Researcher: The target is immunity protein Imm1 from Streptomyces: MFEIRVICDPADADRVTAALTTAFAIGDARRYPTRDGKRTRLYLAADHHPAPKDWPTPEQAYASAPSINSEIGWTACTLATAECFTELDREFYLRKAALLDRIALLDEPAGTDGDATDTAFAAAVYLLDIDQPGVICDPRAYVRQQYARLHDQ

The starting minibinder is: MEELKEELDKELKFWKKTVIKYADDEKDKKEALYFLEELMDFIIEKAKKNGLTDEEAIEDFKRNFV

Predicted complex (target, then binder):
């Protein structure tokens, strides 16, 4: 538990608070003017976000996943048939990120993981950018959590 | 066209390597590799049909196929 103190223009106070709330669990927030009245002081009681309760293992997340080659085929076909410069559905980005995570997990023990690990991380970060879940977490763990939820319902 | 094809070749190396490594049997391997080659041709034809420059086609491809 810690306190964050910011001095900023009053116009920035809400945007700064919103950004800090994304990064940390913010409790009490207090605002006071500076002595000259030209800026504002923010005092934010802060902690780290609690660990997510359900971080499935890769084995749990992917227990019902189709074969890697089947998912390669689906991913590639979906991309090839999409209209140029269109956004695909969230399901596409989630399934692609999950596929890349599975490939990286298989390659990492063998020490052949350079491109696979980087690609899996980038795809996972892209899913985080789509979802903007308001927590800081391992992007690849987030993919596993979301993939498990997709197959729950 | 040549720049798009070069970028597709780079990206497909990763996927072809994965197919070869993790295919269930030789039939699945051959079918998956053939399918990836057909998709490369389809992506090139889609770019031509839409009047994309090489730069635009590469940008479109890389957004989603990383």
């Amino acid at each position: 538990m810690f306190e964050i103190r910011v001095i900023c223009d009053p116009a920035d106070a809400d945007r700064v608070t919103a950004a800090l709330t994304t990064a940390f669990a913010i409790g009490d927030a207090r605002r006071y003017p500076t002595r000259d009245g030209k800026r504002t002081r923010l005092y934010l009681a802060a902690d780290h976000h609690p660990a997510p309760k359900d971080w499935p293992t890769p084995e749990q997340a992917y227990a019902s996943a189709p074969s890697i080659n089947s998912e390669i085929g689906w991913t590639a076909c979906t991309l090839a048939t999409a209209e140029c410069f269109t956004e695909l559905d969230r399901e596409f980005y989630l399934r692609k990120a999950a596929l890349l995570d599975r490939i990286a997990l298989l390659d990492e023990p063998a020490g052949t993981d350079g491109d696979a690990t980087d690609t899996a991380f980038a795809a996972a970060v892209y899913l985080l950018d789509i979802d903007q879940p308001g927590v800081i977490c391992d992007p690849r763990a987030y993919v596993r959590q979301q993939y498990a939820r997709l197959h729950d319902q | 066209m040549e720049e798009l094809k070069e970028e597709l070749d780079k990206e497909l190396k990763f996927w072809k390597k994965t197919v070869i490594k993790y295919a269930d049997d030789e039939k699945d391997k051959k079918e998956a590799l053939y399918f990836l080659e057909e998709l490369m041709d389809f992506i090139i034809e889609k770019a031509k049909k839409n009047g994309l420059t090489d730069e635009e086609a590469i940008e479109d491809f890389k957004r989603n196929f990383v």

Modeller: All structures and binding effects here are computed predictions, not measurements.

Researcher: Is binding lost with the binder changes Y22→W and K46→Q?

Modeller: Yes, predicted binding declines, so the start remains the incumbent. Y22 hydrogen-bonds to target D107, and K46 to the target backbone at L79, A80 and A82. Either change could disrupt those bonds, but the variant cannot be placed reliably.

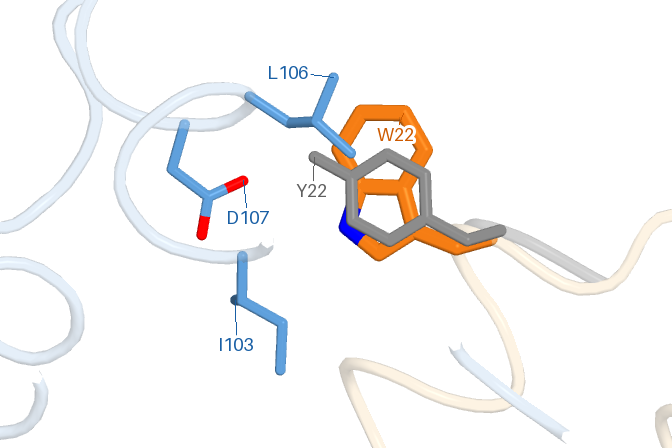
Y22→W near target L106 and D107, with the old side chain gray, the new orange and target residues blue. The close-ups each come from a single predicted structure, whose polar contacts are dashed; some don't hold up in repeat predictions, and the text doesn't count them.

Researcher: Do T18→D and L36→R make the binder stick better?

Modeller: No, predicted binding is far worse, with no dependable pose. T18 rests against target I72 and I103, and L36 grazes target I72 and A76. That hydrophobic surface probably resists charges.

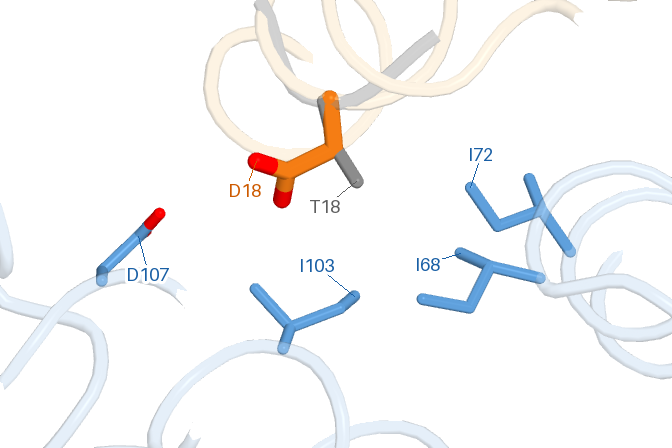
T18→D near target I72 and I103.

Researcher: Should T18→A with N64→L bind worse than the incumbent?

Modeller: No, it is predicted to bind better, and both changes stay. A18 only brushes target I72 and I103. L64 loses a hydrogen bond to target Y93 but keeps target L79 and L88, plausibly better partners for leucine. Binder V66 also gains target Y126.

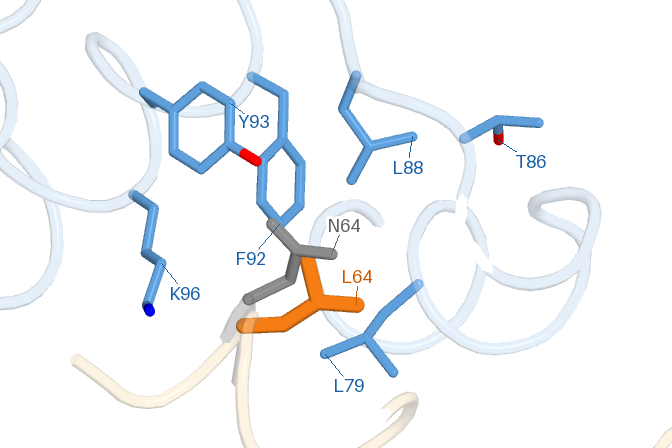
N64→L near target L79, L88 and Y93.

Researcher: How would you describe the impact of F14→E and E56→Q?

Modeller: Negative, the predictions suggest. F14 lies against target L100, I103 and A116, a nonpolar patch where glutamate finds no lasting contact. Binder W15 also loses target L100. Position 56 skims target F85 either way.

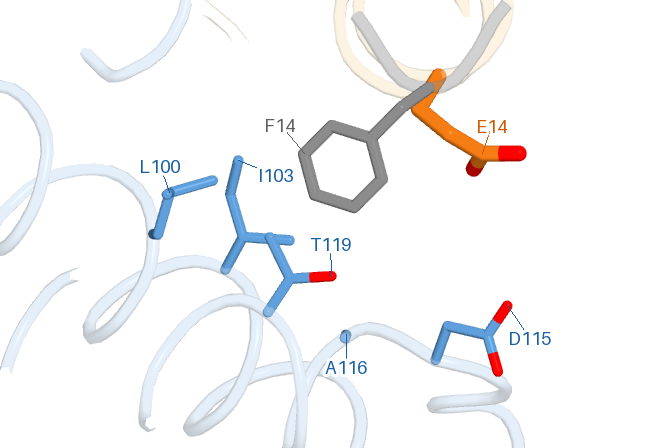
F14→E near target L100, I103 and A116.

Researcher: Is binding lost with D60→N and F65→L?

Modeller: No, predicted binding improves, making this the incumbent. N60 preserves aspartate's contacts with target C84 and F85, including the backbone hydrogen bond, without the charge. L65 trades packing against target L79 for a bond from its own backbone to target K96. Either change could be responsible.

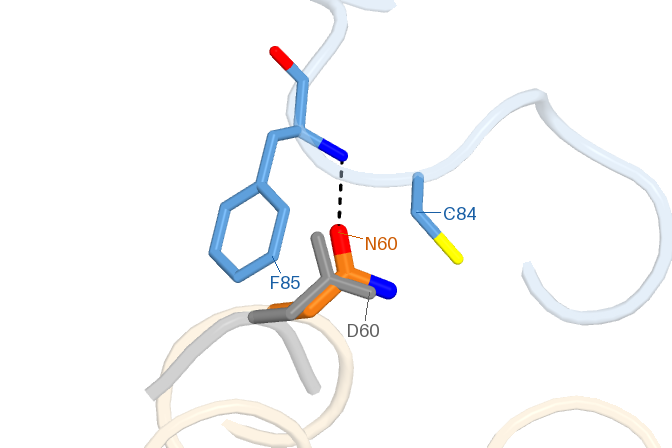
D60→N beside target C84 and F85.

Researcher: Do V19→A and L52→Y improve binding?

Modeller: No, they weaken it in the model. A19 loses valine's packing against target N69 and I72, although its backbone bonds to N69. Y52 still meets target C84 and F85, but binder L39, F42 and I43 lose target C77, T81 and A80, respectively.

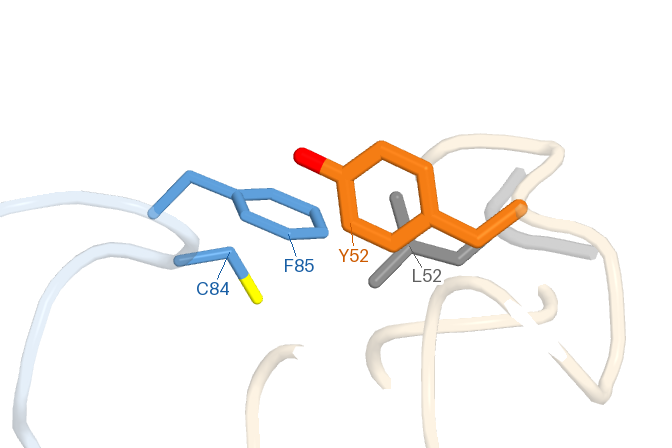
L52→Y beside target C84 and F85.

Researcher: Should the design with L36→M and K46→F bind worse?

Modeller: Yes, the prediction is far worse, and its placement is uncertain. In the incumbent, L36 touches target I72, while K46 bonds to the target backbone at A80 and A82. A phenylalanine ring cannot donate those hydrogen bonds, which may contribute.

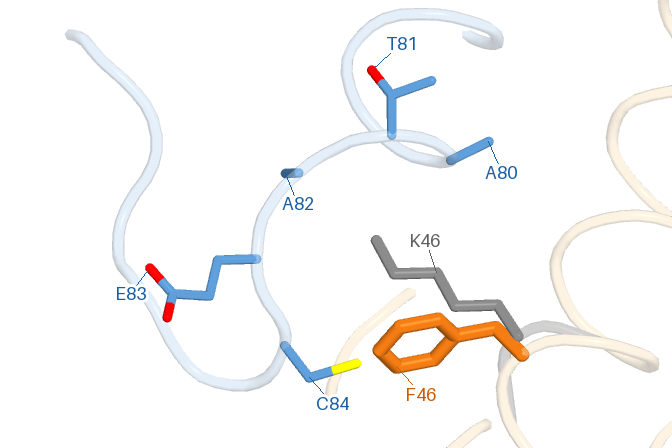
K46→F overlaid on the incumbent's pose, near target A80, A82 and C84.

Researcher: What is the impact of Y22→F and F42→L?

Modeller: Negative, as modelled. F22 keeps target I68 and L106 and adds I103, but lacks the hydroxyl that bonds to target D107. F42 covers target A80 and T81, whereas the smaller leucine scarcely reaches A80. Both losses may matter.

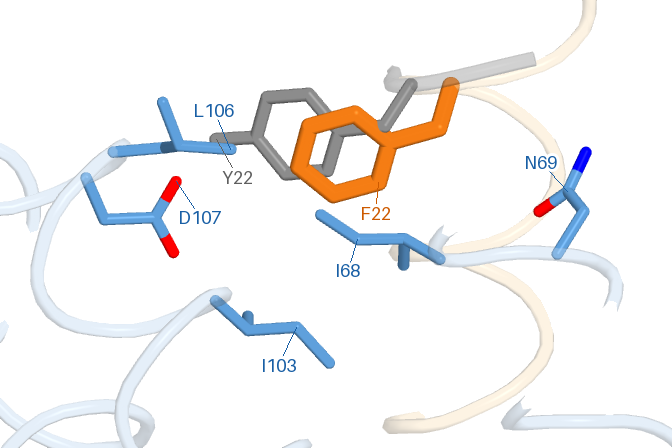
Y22→F near target I68, L106 and D107.

Researcher: Is binding lost with I43→L and V66→Q?

Modeller: Yes, computed binding declines. Q66 gains a bond from its backbone to target K96, but L43 loosens against target A80, and binder L39 and F42 lose target C77 and T81. Isoleucine's branching may seat the binder's second helix better.

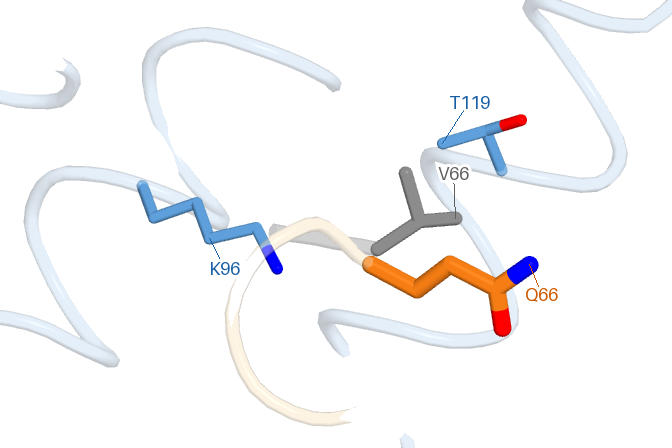
V66→Q near target K96 and T119.

Researcher: Do L52→V and N60→E tighten binding?

Modeller: No, it is predicted to be much weaker. Both positions keep target F85 but lose target C84. Valine may be too short, and glutamate too long or too charged, for this target loop.

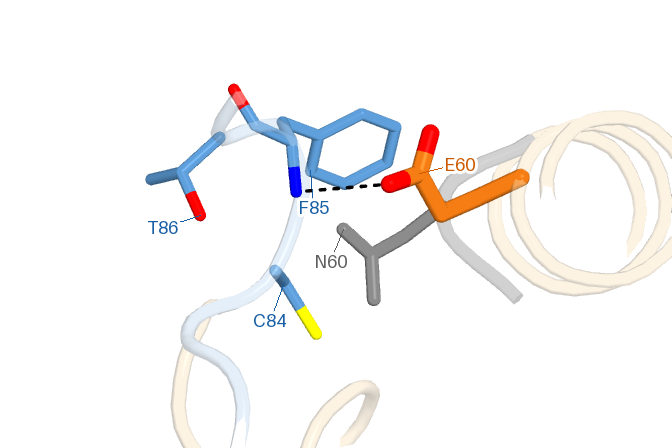
N60→E beside target C84, F85 and T86.

Researcher: Should W15→G with Y22→W bind worse than the incumbent?

Modeller: Yes, far worse by prediction, and no trustworthy pose emerges. Glycine removes the ring lying against target I72, L99 and L100, and tends to destabilize helices. W22 also lacks tyrosine's hydroxyl for target D107.

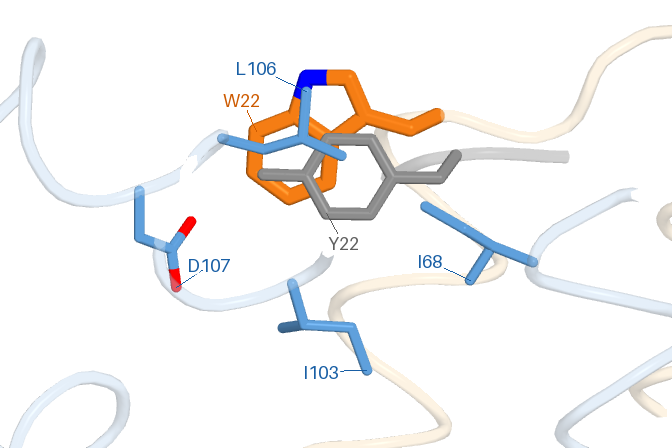
Y22→W near target I68, L106 and D107.

Researcher: How do E2→T and N50→K affect binding?

Modeller: Positively, in the prediction, so both carry forward. Position 2 has no persistent target contact either way, and K50 gives up target C84, so neither explains the gain directly. Elsewhere, binder K21 gains a bond to target T112's backbone, and binder F61 meets target L79.

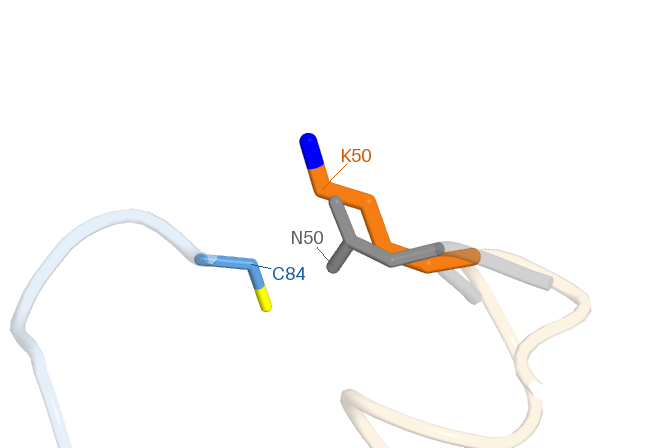
N50→K near target C84.

Researcher: Is binding lost with I58→V and V66→N?

Modeller: No, modelled binding improves, and this becomes the incumbent. Position 58 stays off the interface. N66 keeps target Y126 but drops a bond to target K96, while binder L64's backbone gains one to target Y93. These contacts leave the cause unclear.

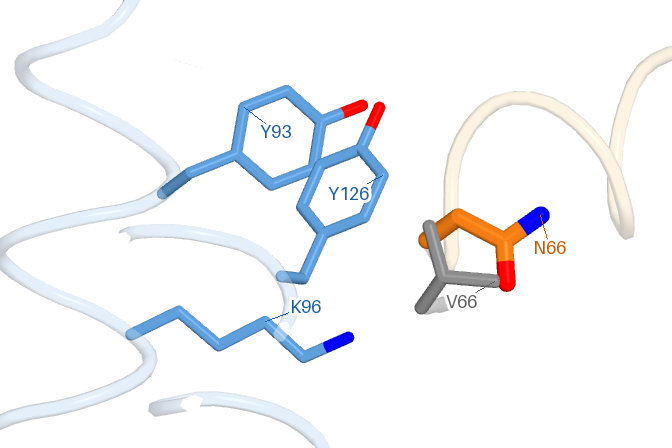
V66→N near target Y93, K96 and Y126.

Researcher: Do D9→N and F61→L make it stick better?

Modeller: No, predicted binding stays roughly level, and the incumbent stands. Position 9 makes no stable target contact, and L61 touches target L79 more lightly than phenylalanine does, suggesting that ring is dispensable.

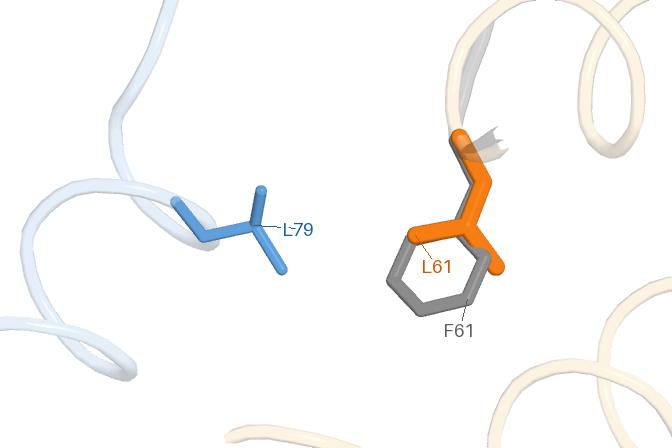
F61→L beside target L79.

Researcher: Should the design with W15→L and V19→A bind worse?

Modeller: Yes, much worse binding is expected. W15 spans target I72, L99, L100 and I103, whereas leucine retains only I72. A19 hardly reaches target N69 and I72. Both replacements are nonpolar, so lost bulk is the likely problem.

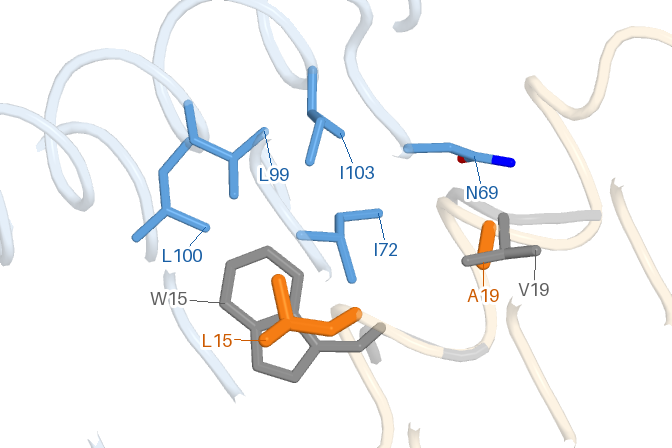
W15→L and V19→A near target N69, I72, L99 and L100.

Researcher: How would you describe the effect of L52→Y and E56→Q?

Modeller: Negative, by prediction. Position 52 shifts from target F85 to C84, and Q56 settles against F85 while binder N60 loses its packing there. Binder L36 and L39 also lose target I72 and A80, suggesting a poorer fit beyond the loop.

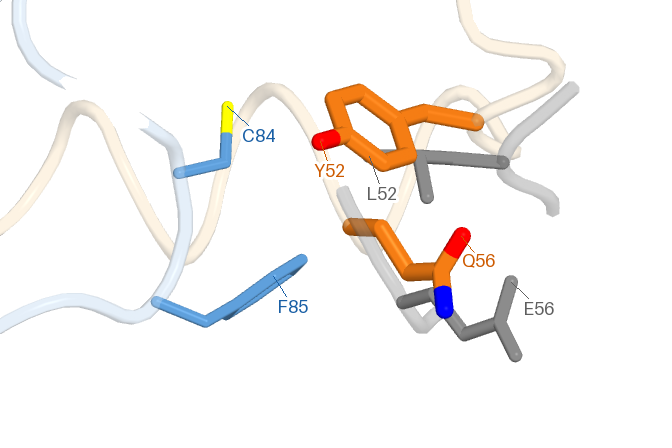
L52→Y and E56→Q beside target C84 and F85.

Researcher: Is binding lost with V19→A and E56→Q?

Modeller: Yes, predicted binding falls sharply. A19 swaps packing against target N69 and I72 for a bond from its backbone to N69. Q56, like glutamate, only grazes target F85, and binder F35 and L39 lose target C77. Valine's missing bulk is a plausible cause, but neither change is tested alone.

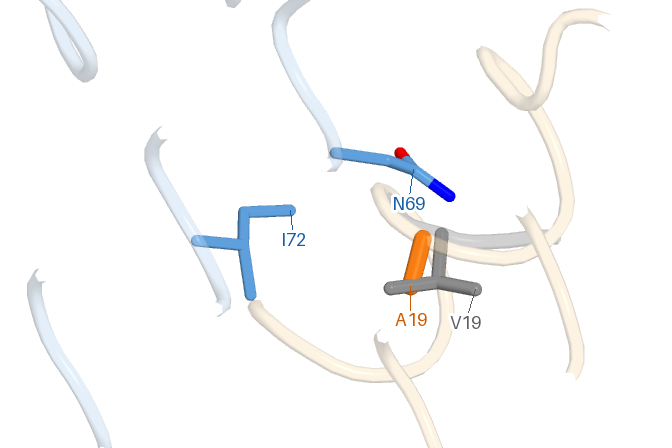
V19→A beside target N69 and I72.

Researcher: Do F42→W and L64→A strengthen binding?

Modeller: No, computed binding worsens. W42 bonds to target A80's backbone but loses target T81. A64 only brushes target L79 and L88, probably leaving that hydrophobic site underfilled.

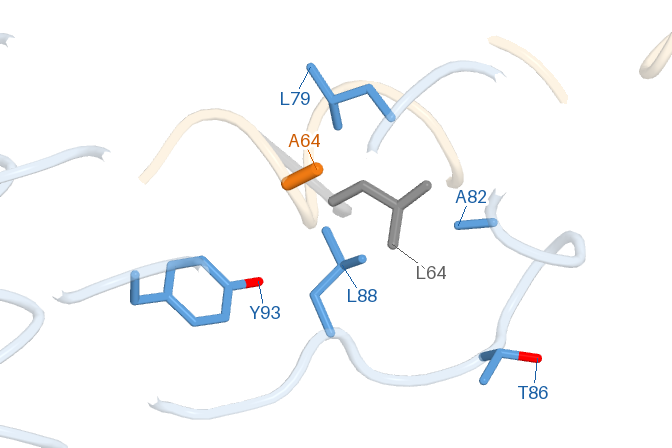
L64→A near target L79, L88 and Y93.

Researcher: Which design is best overall?

Modeller: The one carrying E2→T, T18→A, N50→K, I58→V, D60→N, N64→L, F65→L and V66→N, predicted to bind far better than the start, with a confidently modelled interface: MTELKEELDKELKFWKKAVIKYADDEKDKKEALYFLEELMDFIIEKAKKKGLTDEEAVENFKRLLN

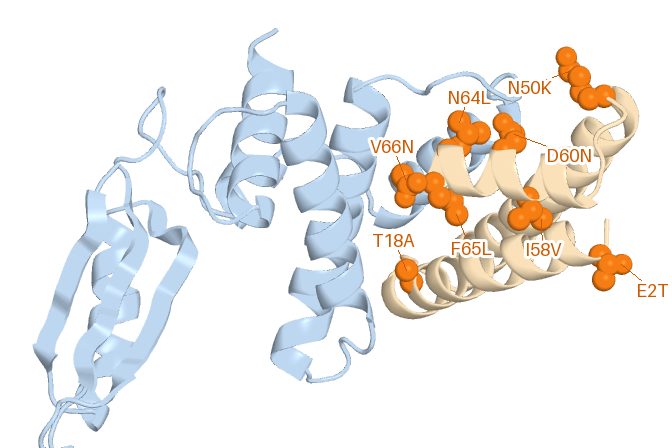
The final complex, with the target pale blue, the binder pale orange and changed side chains as orange spheres.

Researcher: What does this target want from a binder?

Modeller: On the binder's first helix, the predictions favor aromatic F14 and W15, small A18 and branched V19 against the hydrophobic surface around target I72, L100 and I103. Y22's hydroxyl and K21's positive charge engage target D107.

On the second, they favor nonpolar F35, L36, L39, F42 and I43 along the target helix from I72 to T81, with K46 donating hydrogen bonds to the backbone at its end. Further along, L52 and neutral N60 suit the target's C84–F85 loop, and L64 and L65 suit the area around target L79.

Because the changes come in pairs, individual preferences remain inferences. Overall, the predictions favor keeping charges off the hydrophobic surface, not shrinking binder positions 15, 19 or 64, not resizing 42 or 52, and preserving the hydrogen-bonding groups at 22 and 46.